Researcher: This site on the target, a ribosomal protein N-acetylase of the acetyltransferase family, mixes small nonpolar side chains and a tryptophan with acidic and other polar groups. A binder has to cover the greasy parts without burying charges that prefer water.

The target sequence is MPADTPAITLERFREAHIDGVTALYNEPAVCRQVLQMPFQSAEVWRQRLLQNQGNERQLSLVALHQGVVIGSCSLEQYARVRRSHAGSIGMGVATAWQGKGIGSQLLAAVLEVADNWMNLQRVELSVYVDNQAAQALYRKFGFEEEGVMRAYAIRDGVLTDTLNMARLRLGRVGR

The starting minibinder, 68 residues long, is SFFDRFFKGRKGMSDEEIEKFLKDLEEMARGGMSKKLLKPSIRPYFYPLNLSDEEVDELAAALVREYQ

Predicted complex (target, then binder):
Amino acid sequence: MPADTPAITLERFREAHIDGVTALYNEPAVCRQVLQMPFQSAEVWRQRLLQNQGNERQLSLVALHQGVVIGSCSLEQYARVRRSHAGSIGMGVATAWQGKGIGSQLLAAVLEVADNWMNLQRVELSVYVDNQAAQALYRKFGFEEEGVMRAYAIRDGVLTDTLNMARLRLGRVGR
Amino acid sequence: SFFDRFFKGRKGMSDEEIEKFLKDLEEMARGGMSKKLLKPSIRPYFYPLNLSDEEVDELAAALVREYQ
């Protein structure tokens, strides 16, 4: 392992992390790469935390450096019975910590749960077409492109395309 | 300025890195983020500087004072 990778810990998102997660997604560069609104309040993140208490189909992890939130990754298994083999991921990494392996560690941990505890055969996500770093990370973990969603989101006043990607594990059911 | 004095002589980050990330914090402050919400952003941006709790508080207060 490279000696220049800062030590981090991963924890399940909880009340102590609300202000950190609020700040993370309000960073200009982070906000522009997700679907969160700028100037989002801590109260909204508190409500999201409360709504997911006891929800075993949902996992939110935070990455911490010396107790400070520097990244987040969430996974949700779909509730519909015919979609329950699948789930989706969202992720953000603090601007100053990008390119340092934080996203890889978060994604590895989330996919461990997806694969070996939720038994998901399909994990999907969308990523802005111009976010080459995130796309490269997802390809490293076996995600493949499935299509461009044209005019998917407004960003800085401009309709912006996203790329849908999925990671498949099709051998677990009768192969 | 306060920021010039605050960051003077610190090791672990170039002046260019400090200026770049301070600009992000300025944008957040101009957008109306409270001191409480600016504080959690400061350590991730300046982690190589190992800022104390008092220094984080001082920097957050200065951002609110200067840009709000």

How do the two meet?

Modeller: All structures and binding effects here are computed predictions, not laboratory measurements. In binder helix 2, F21 touches target A96, while E27 and M28 gather at target P28. Helix 3 runs from target D19 and T22 across to target V68, W97 and K100. Each trial is compared with the template, the best design so far.

Researcher: What does E27D, in binder helix 2, do?

Modeller: It gives a poorer predicted binder, so the template stays. Binder E27 rests against target P28. Aspartate keeps the charge but is a carbon shorter and may not reach as well. The variant has no reliable placement on the target, however, so the cause is uncertain.

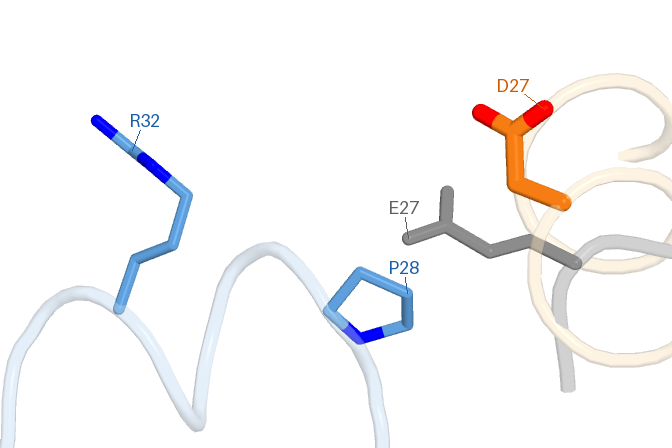
Binder edit E27D near target P28 and R32, with the old side chain gray, the new one orange and target residues blue. Here and below, any dashes link polar atoms that lie close in one sampled model; some don't hold up in repeat predictions, and the text doesn't count them.

Researcher: And M28V in helix 2, together with R43V in helix 3?

Modeller: Predicted binding is much weaker, and both edits are dropped. Binder M28 lies across target N26, E27 and P28, and binder R43 leans on target V68. Valine is short, branched near the backbone and less comfortable in a helix, so it plausibly replaces these long chains badly. The new arrangement is unclear, and neither edit can be blamed alone.

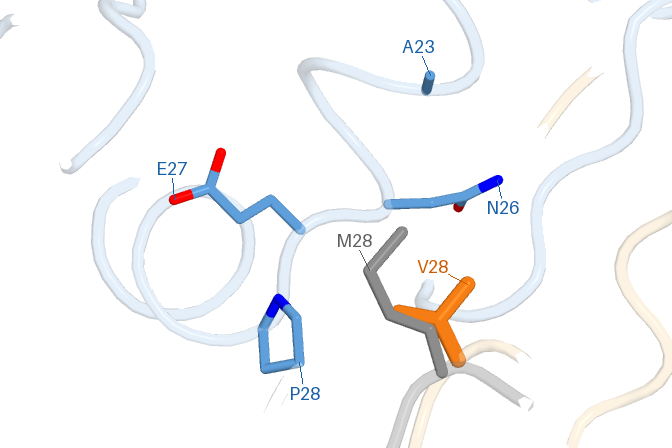
Binder edit M28V beside target A23, N26, E27 and P28.

Researcher: How does Y47M, in helix 3, fare?

Modeller: It is predicted to bind more weakly, so tyrosine stays. Binder Y47 sits against target W97 and K100 and hydrogen-bonds to the lysine. Methionine keeps W97 and reaches target H65 and V68, but loses K100. Elsewhere, binder M33 gains target F39 and binder P44 loses target I70. A flexible thioether seems an incomplete substitute for a broad ring with a polar tip.

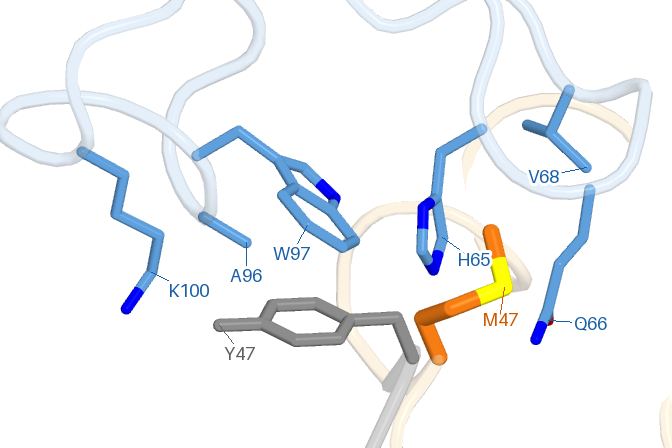
Binder edit Y47M among target H65, Q66, V68, A96, W97 and K100.

Researcher: What about L37Y, earlier in that helix?

Modeller: This edit is predicted to diminish binding sharply and is discarded. Binder L37 nestles against target T22, whereas the tyrosine variant finds no dependable position. The longer, rigid ring may not fit where leucine does.

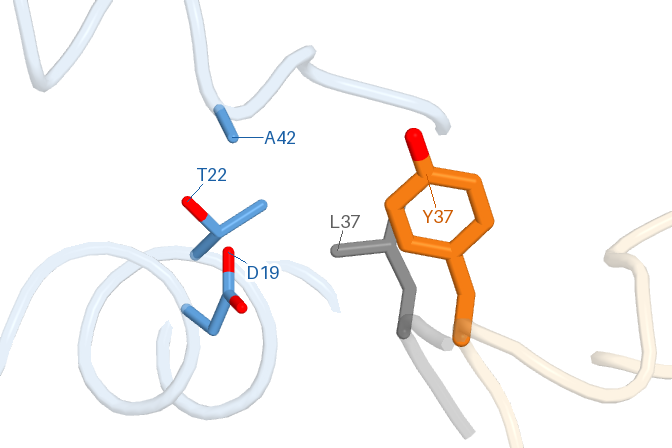
Binder edit L37Y with target D19, T22 and A42.

Researcher: What happens with S41T, also in helix 3?

Modeller: Predicted binding is about the same, and the template keeps serine. Binder S41 only grazes target A23, and threonine's added methyl makes fuller contact. Binder M33 also gains target F39, while binder P44 loses target I70. More contact at one spot need not improve the whole interface.

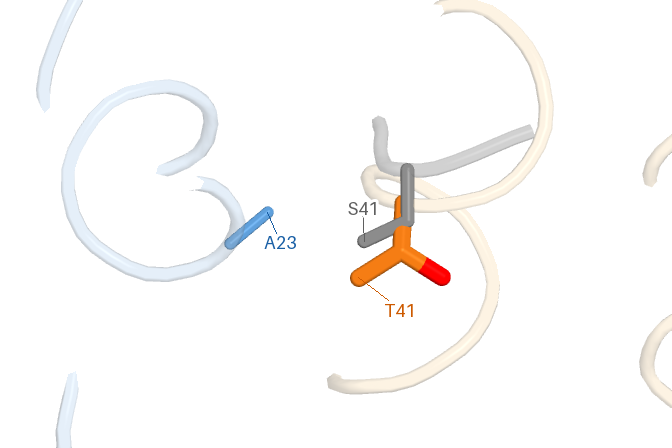
Binder edit S41T next to target A23.

Researcher: And E19R in helix 2, combined with E55D in helix 4?

Modeller: The pair makes a better predicted binder, which becomes the template. Neither binder position touches the target consistently, before or after, though binder Y47 gains a contact with target P6. The contacts do not really explain the result. Making the binder less negative might suit a site with acidic residues, but the separate effects of the edits are unknown.

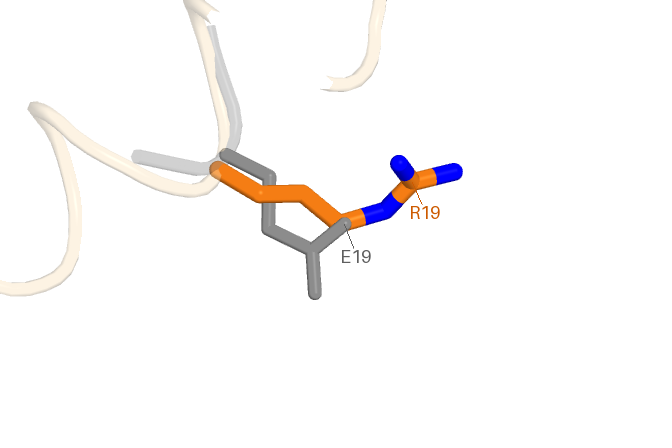
Binder edit E19R, with no target residue close enough to be drawn.

Researcher: What comes of D24I, in helix 2?

Modeller: The variant is predicted to bind far more weakly, so aspartate remains. In the template, binder D24 lies against target P28; with isoleucine, the binder cannot be placed with confidence. Although proline is nonpolar, this spot appears to suit a compact polar residue better than a bulky, branched one.

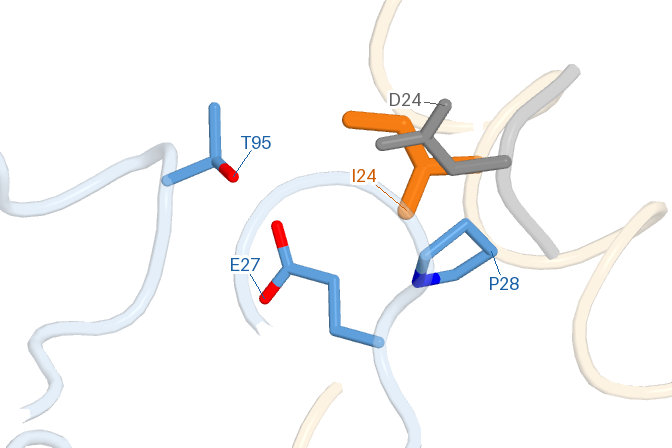
Binder edit D24I near target E27, P28 and T95.

Researcher: Back in helix 3, what does S41I do?

Modeller: It yields a much poorer predicted binder and is set aside. Serine's light touch on target A23 gives way to an uncertain binding arrangement. Since threonine is tolerated, branching alone is unlikely to be the trouble. Isoleucine probably exceeds the available room.

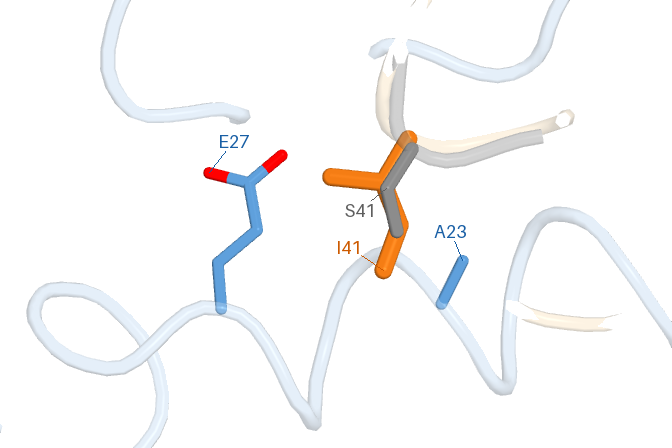
Binder edit S41I, laid onto the earlier design's pose, with target A23 and E27.

Researcher: How about P44A, a turn further along?

Modeller: Predicted binding is much stronger, and the edit joins the template. Binder P44 touches target V68 and I70 and makes a backbone hydrogen bond to target W97. Alanine keeps only that bond. Binder Y47 also loses target P6, while binder P40 gains target G20. My inference is that replacing the proline ring with a small, helix-friendly residue lets helix 3 settle more comfortably, outweighing the lost contacts.

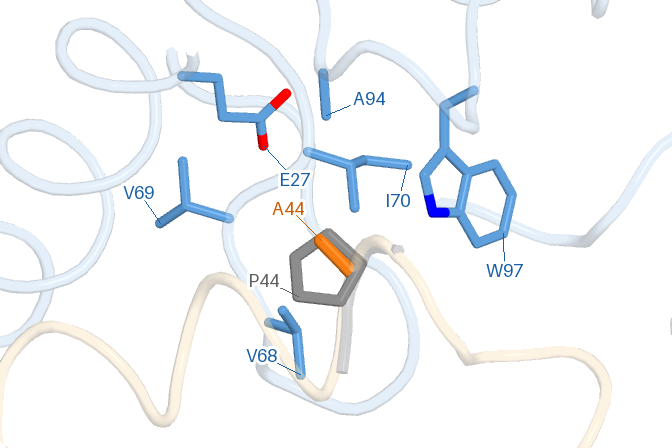
Binder edit P44A among target E27, V68, V69, I70, A94 and W97.

Researcher: And S41A, on that template?

Modeller: It is predicted to boost binding and is carried forward. Serine brushes target A23 and E27, whereas alanine brushes only A23, and binder Y47 gains target A96. Alanine favors a helix and has no hydroxyl needing water or a partner. With threonine neutral and isoleucine strongly unfavorable, small size and helix preference seem to matter more here than added surface.

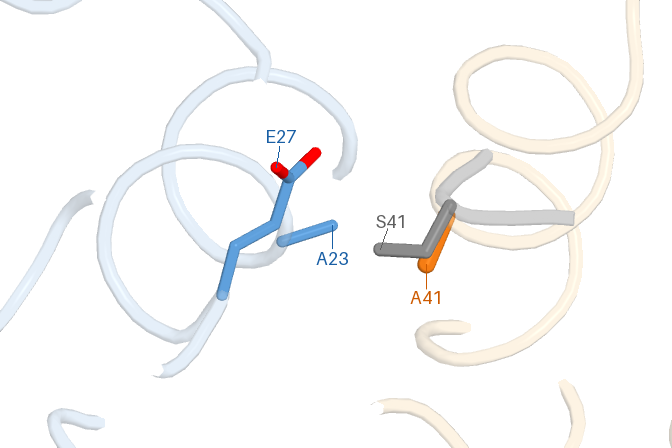
Binder edit S41A beside target A23 and E27.

Researcher: What is the effect of K36R, in helix 3?

Modeller: Predicted binding is essentially unchanged, so lysine stays. Both side chains lie against target D19 and form a salt bridge with it. Either positive group apparently serves, and arginine's broader head adds no evident advantage.

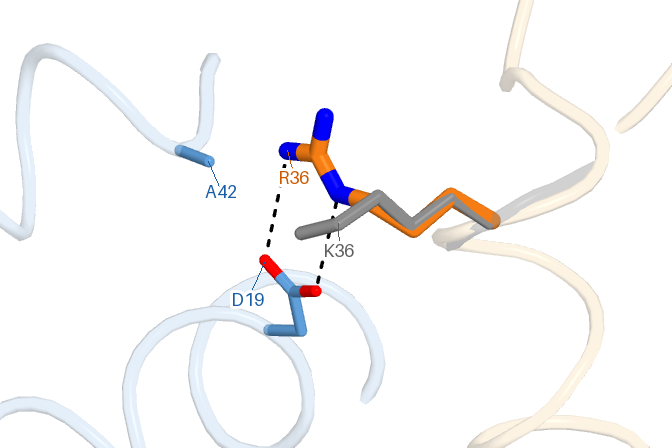
Binder edit K36R with target D19 and A42.

Researcher: What if the binder takes E27M and A44F together?

Modeller: That design is a far poorer predicted binder, and neither edit is kept. Binder M27 touches target P28, as glutamate does. Binder F44 retains the backbone bond to target W97 and adds contacts with target A23, L24, E27 and A94, while binder Y47 hydrogen-bonds to target K100. However, binder Y45 loses target T95, and binder D24 comes close to target E27, bringing negative charges together. The large ring may shift the interface unfavorably, though its effect cannot be separated from the methionine's.

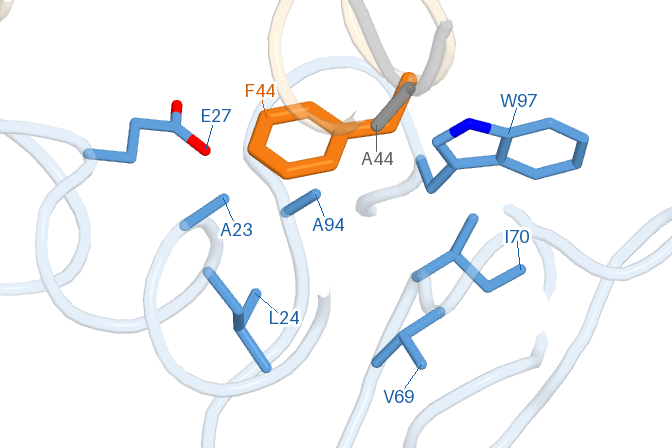
Binder edit A44F among target A23, L24, E27, V69, I70, A94 and W97.

Researcher: And A44M with Y47V, both in helix 3?

Modeller: Together they are predicted to diminish binding greatly, leaving the template as it is. There, binder A44 bonds through its backbone to target W97, and binder Y47 covers target A96 and W97. The variant's placement is too uncertain to assign contacts. Crowding at position 44, loss of the ring at 47, or both could be responsible.

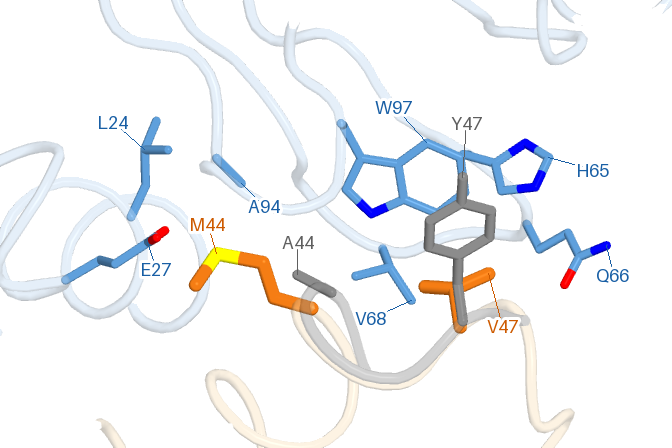
Binder edits A44M and Y47V with target L24, E27, H65, Q66, V68, A94 and W97.

Researcher: How does Y45V, in the same helix, turn out?

Modeller: Predicted binding is far weaker, so tyrosine is retained. Binder Y45 presses against target E27 and T95, while valine only skims target E27 and A96. Binder F21 picks up target T95, evidently without making up the loss. The position seems to need the ring's reach and breadth.

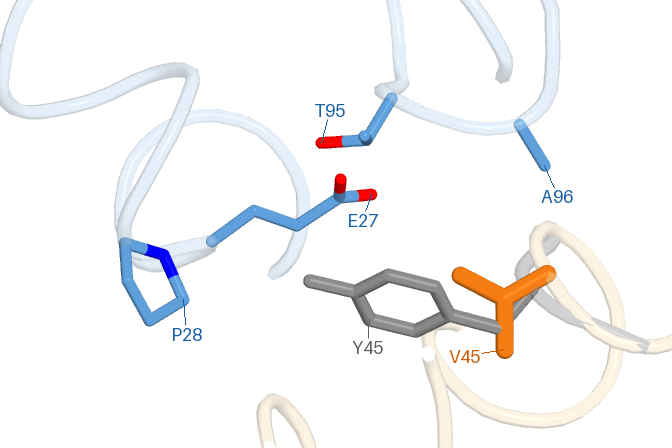
Binder edit Y45V near target E27, P28, T95 and A96.

Researcher: What does binder edit E27D do on the current template?

Modeller: This time predicted binding is about level, and glutamate stays. The shorter aspartate loses target P28 and has no steady contact in its place. That contact appears dispensable here, although the same edit is unfavorable in the starting design, so an edit's effect can depend on the surrounding sequence.

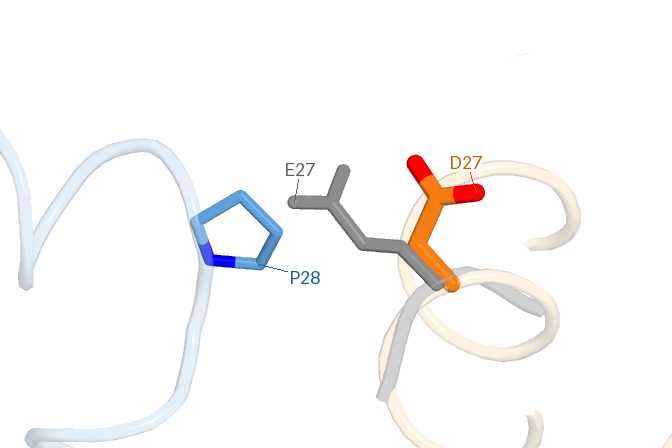
Binder edit E27D beside target P28.

Researcher: Which design is best overall?

Modeller: The template carrying E19R, S41A, P44A and E55D. It is predicted to bind far more tightly than the start, and its interface is modelled with confidence.

Its sequence is SFFDRFFKGRKGMSDEEIRKFLKDLEEMARGGMSKKLLKPAIRAYFYPLNLSDEDVDELAAALVREYQ

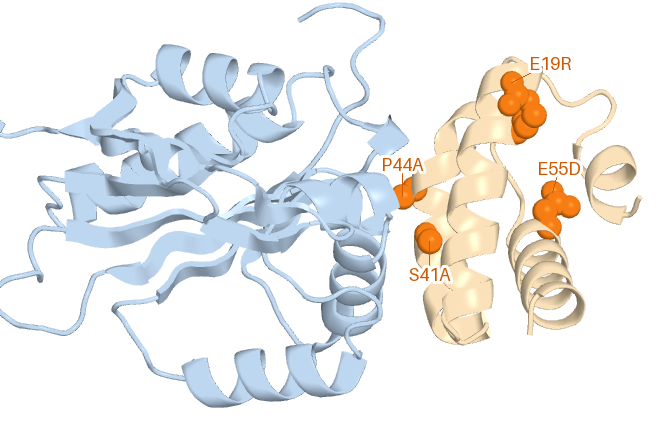
The whole final complex, with the target pale blue, the binder pale orange and the side chains changed by E19R, S41A, P44A and E55D as orange spheres.

Researcher: So what does this target want from a binder?

Modeller: The predictions favor a helix 3 that combines small residues with broad aromatic ones. Alanine suits binder position 41, beside target A23, and position 44, whose backbone bonds to target W97. Tyrosine suits binder position 45, against target E27 and T95, and position 47, against target A96 and W97. Binder L37 covers target D19 and T22, binder P40 lies over target D19, G20 and A23, and lysine or arginine at binder position 36 pairs with target D19.

In helix 2, the favored design keeps binder D24, M28 and the more tolerant E27 around target P28, with binder F21 on target A96. Binder R19 and D55 help as a pair, without steady contact.

The predictions argue against isoleucine at binder positions 24 and 41, tyrosine at 37, and giving up the rings at 45 and 47. Bulk at 44 and valines at 28 and 43 also look unfavorable, although that evidence comes only from paired edits.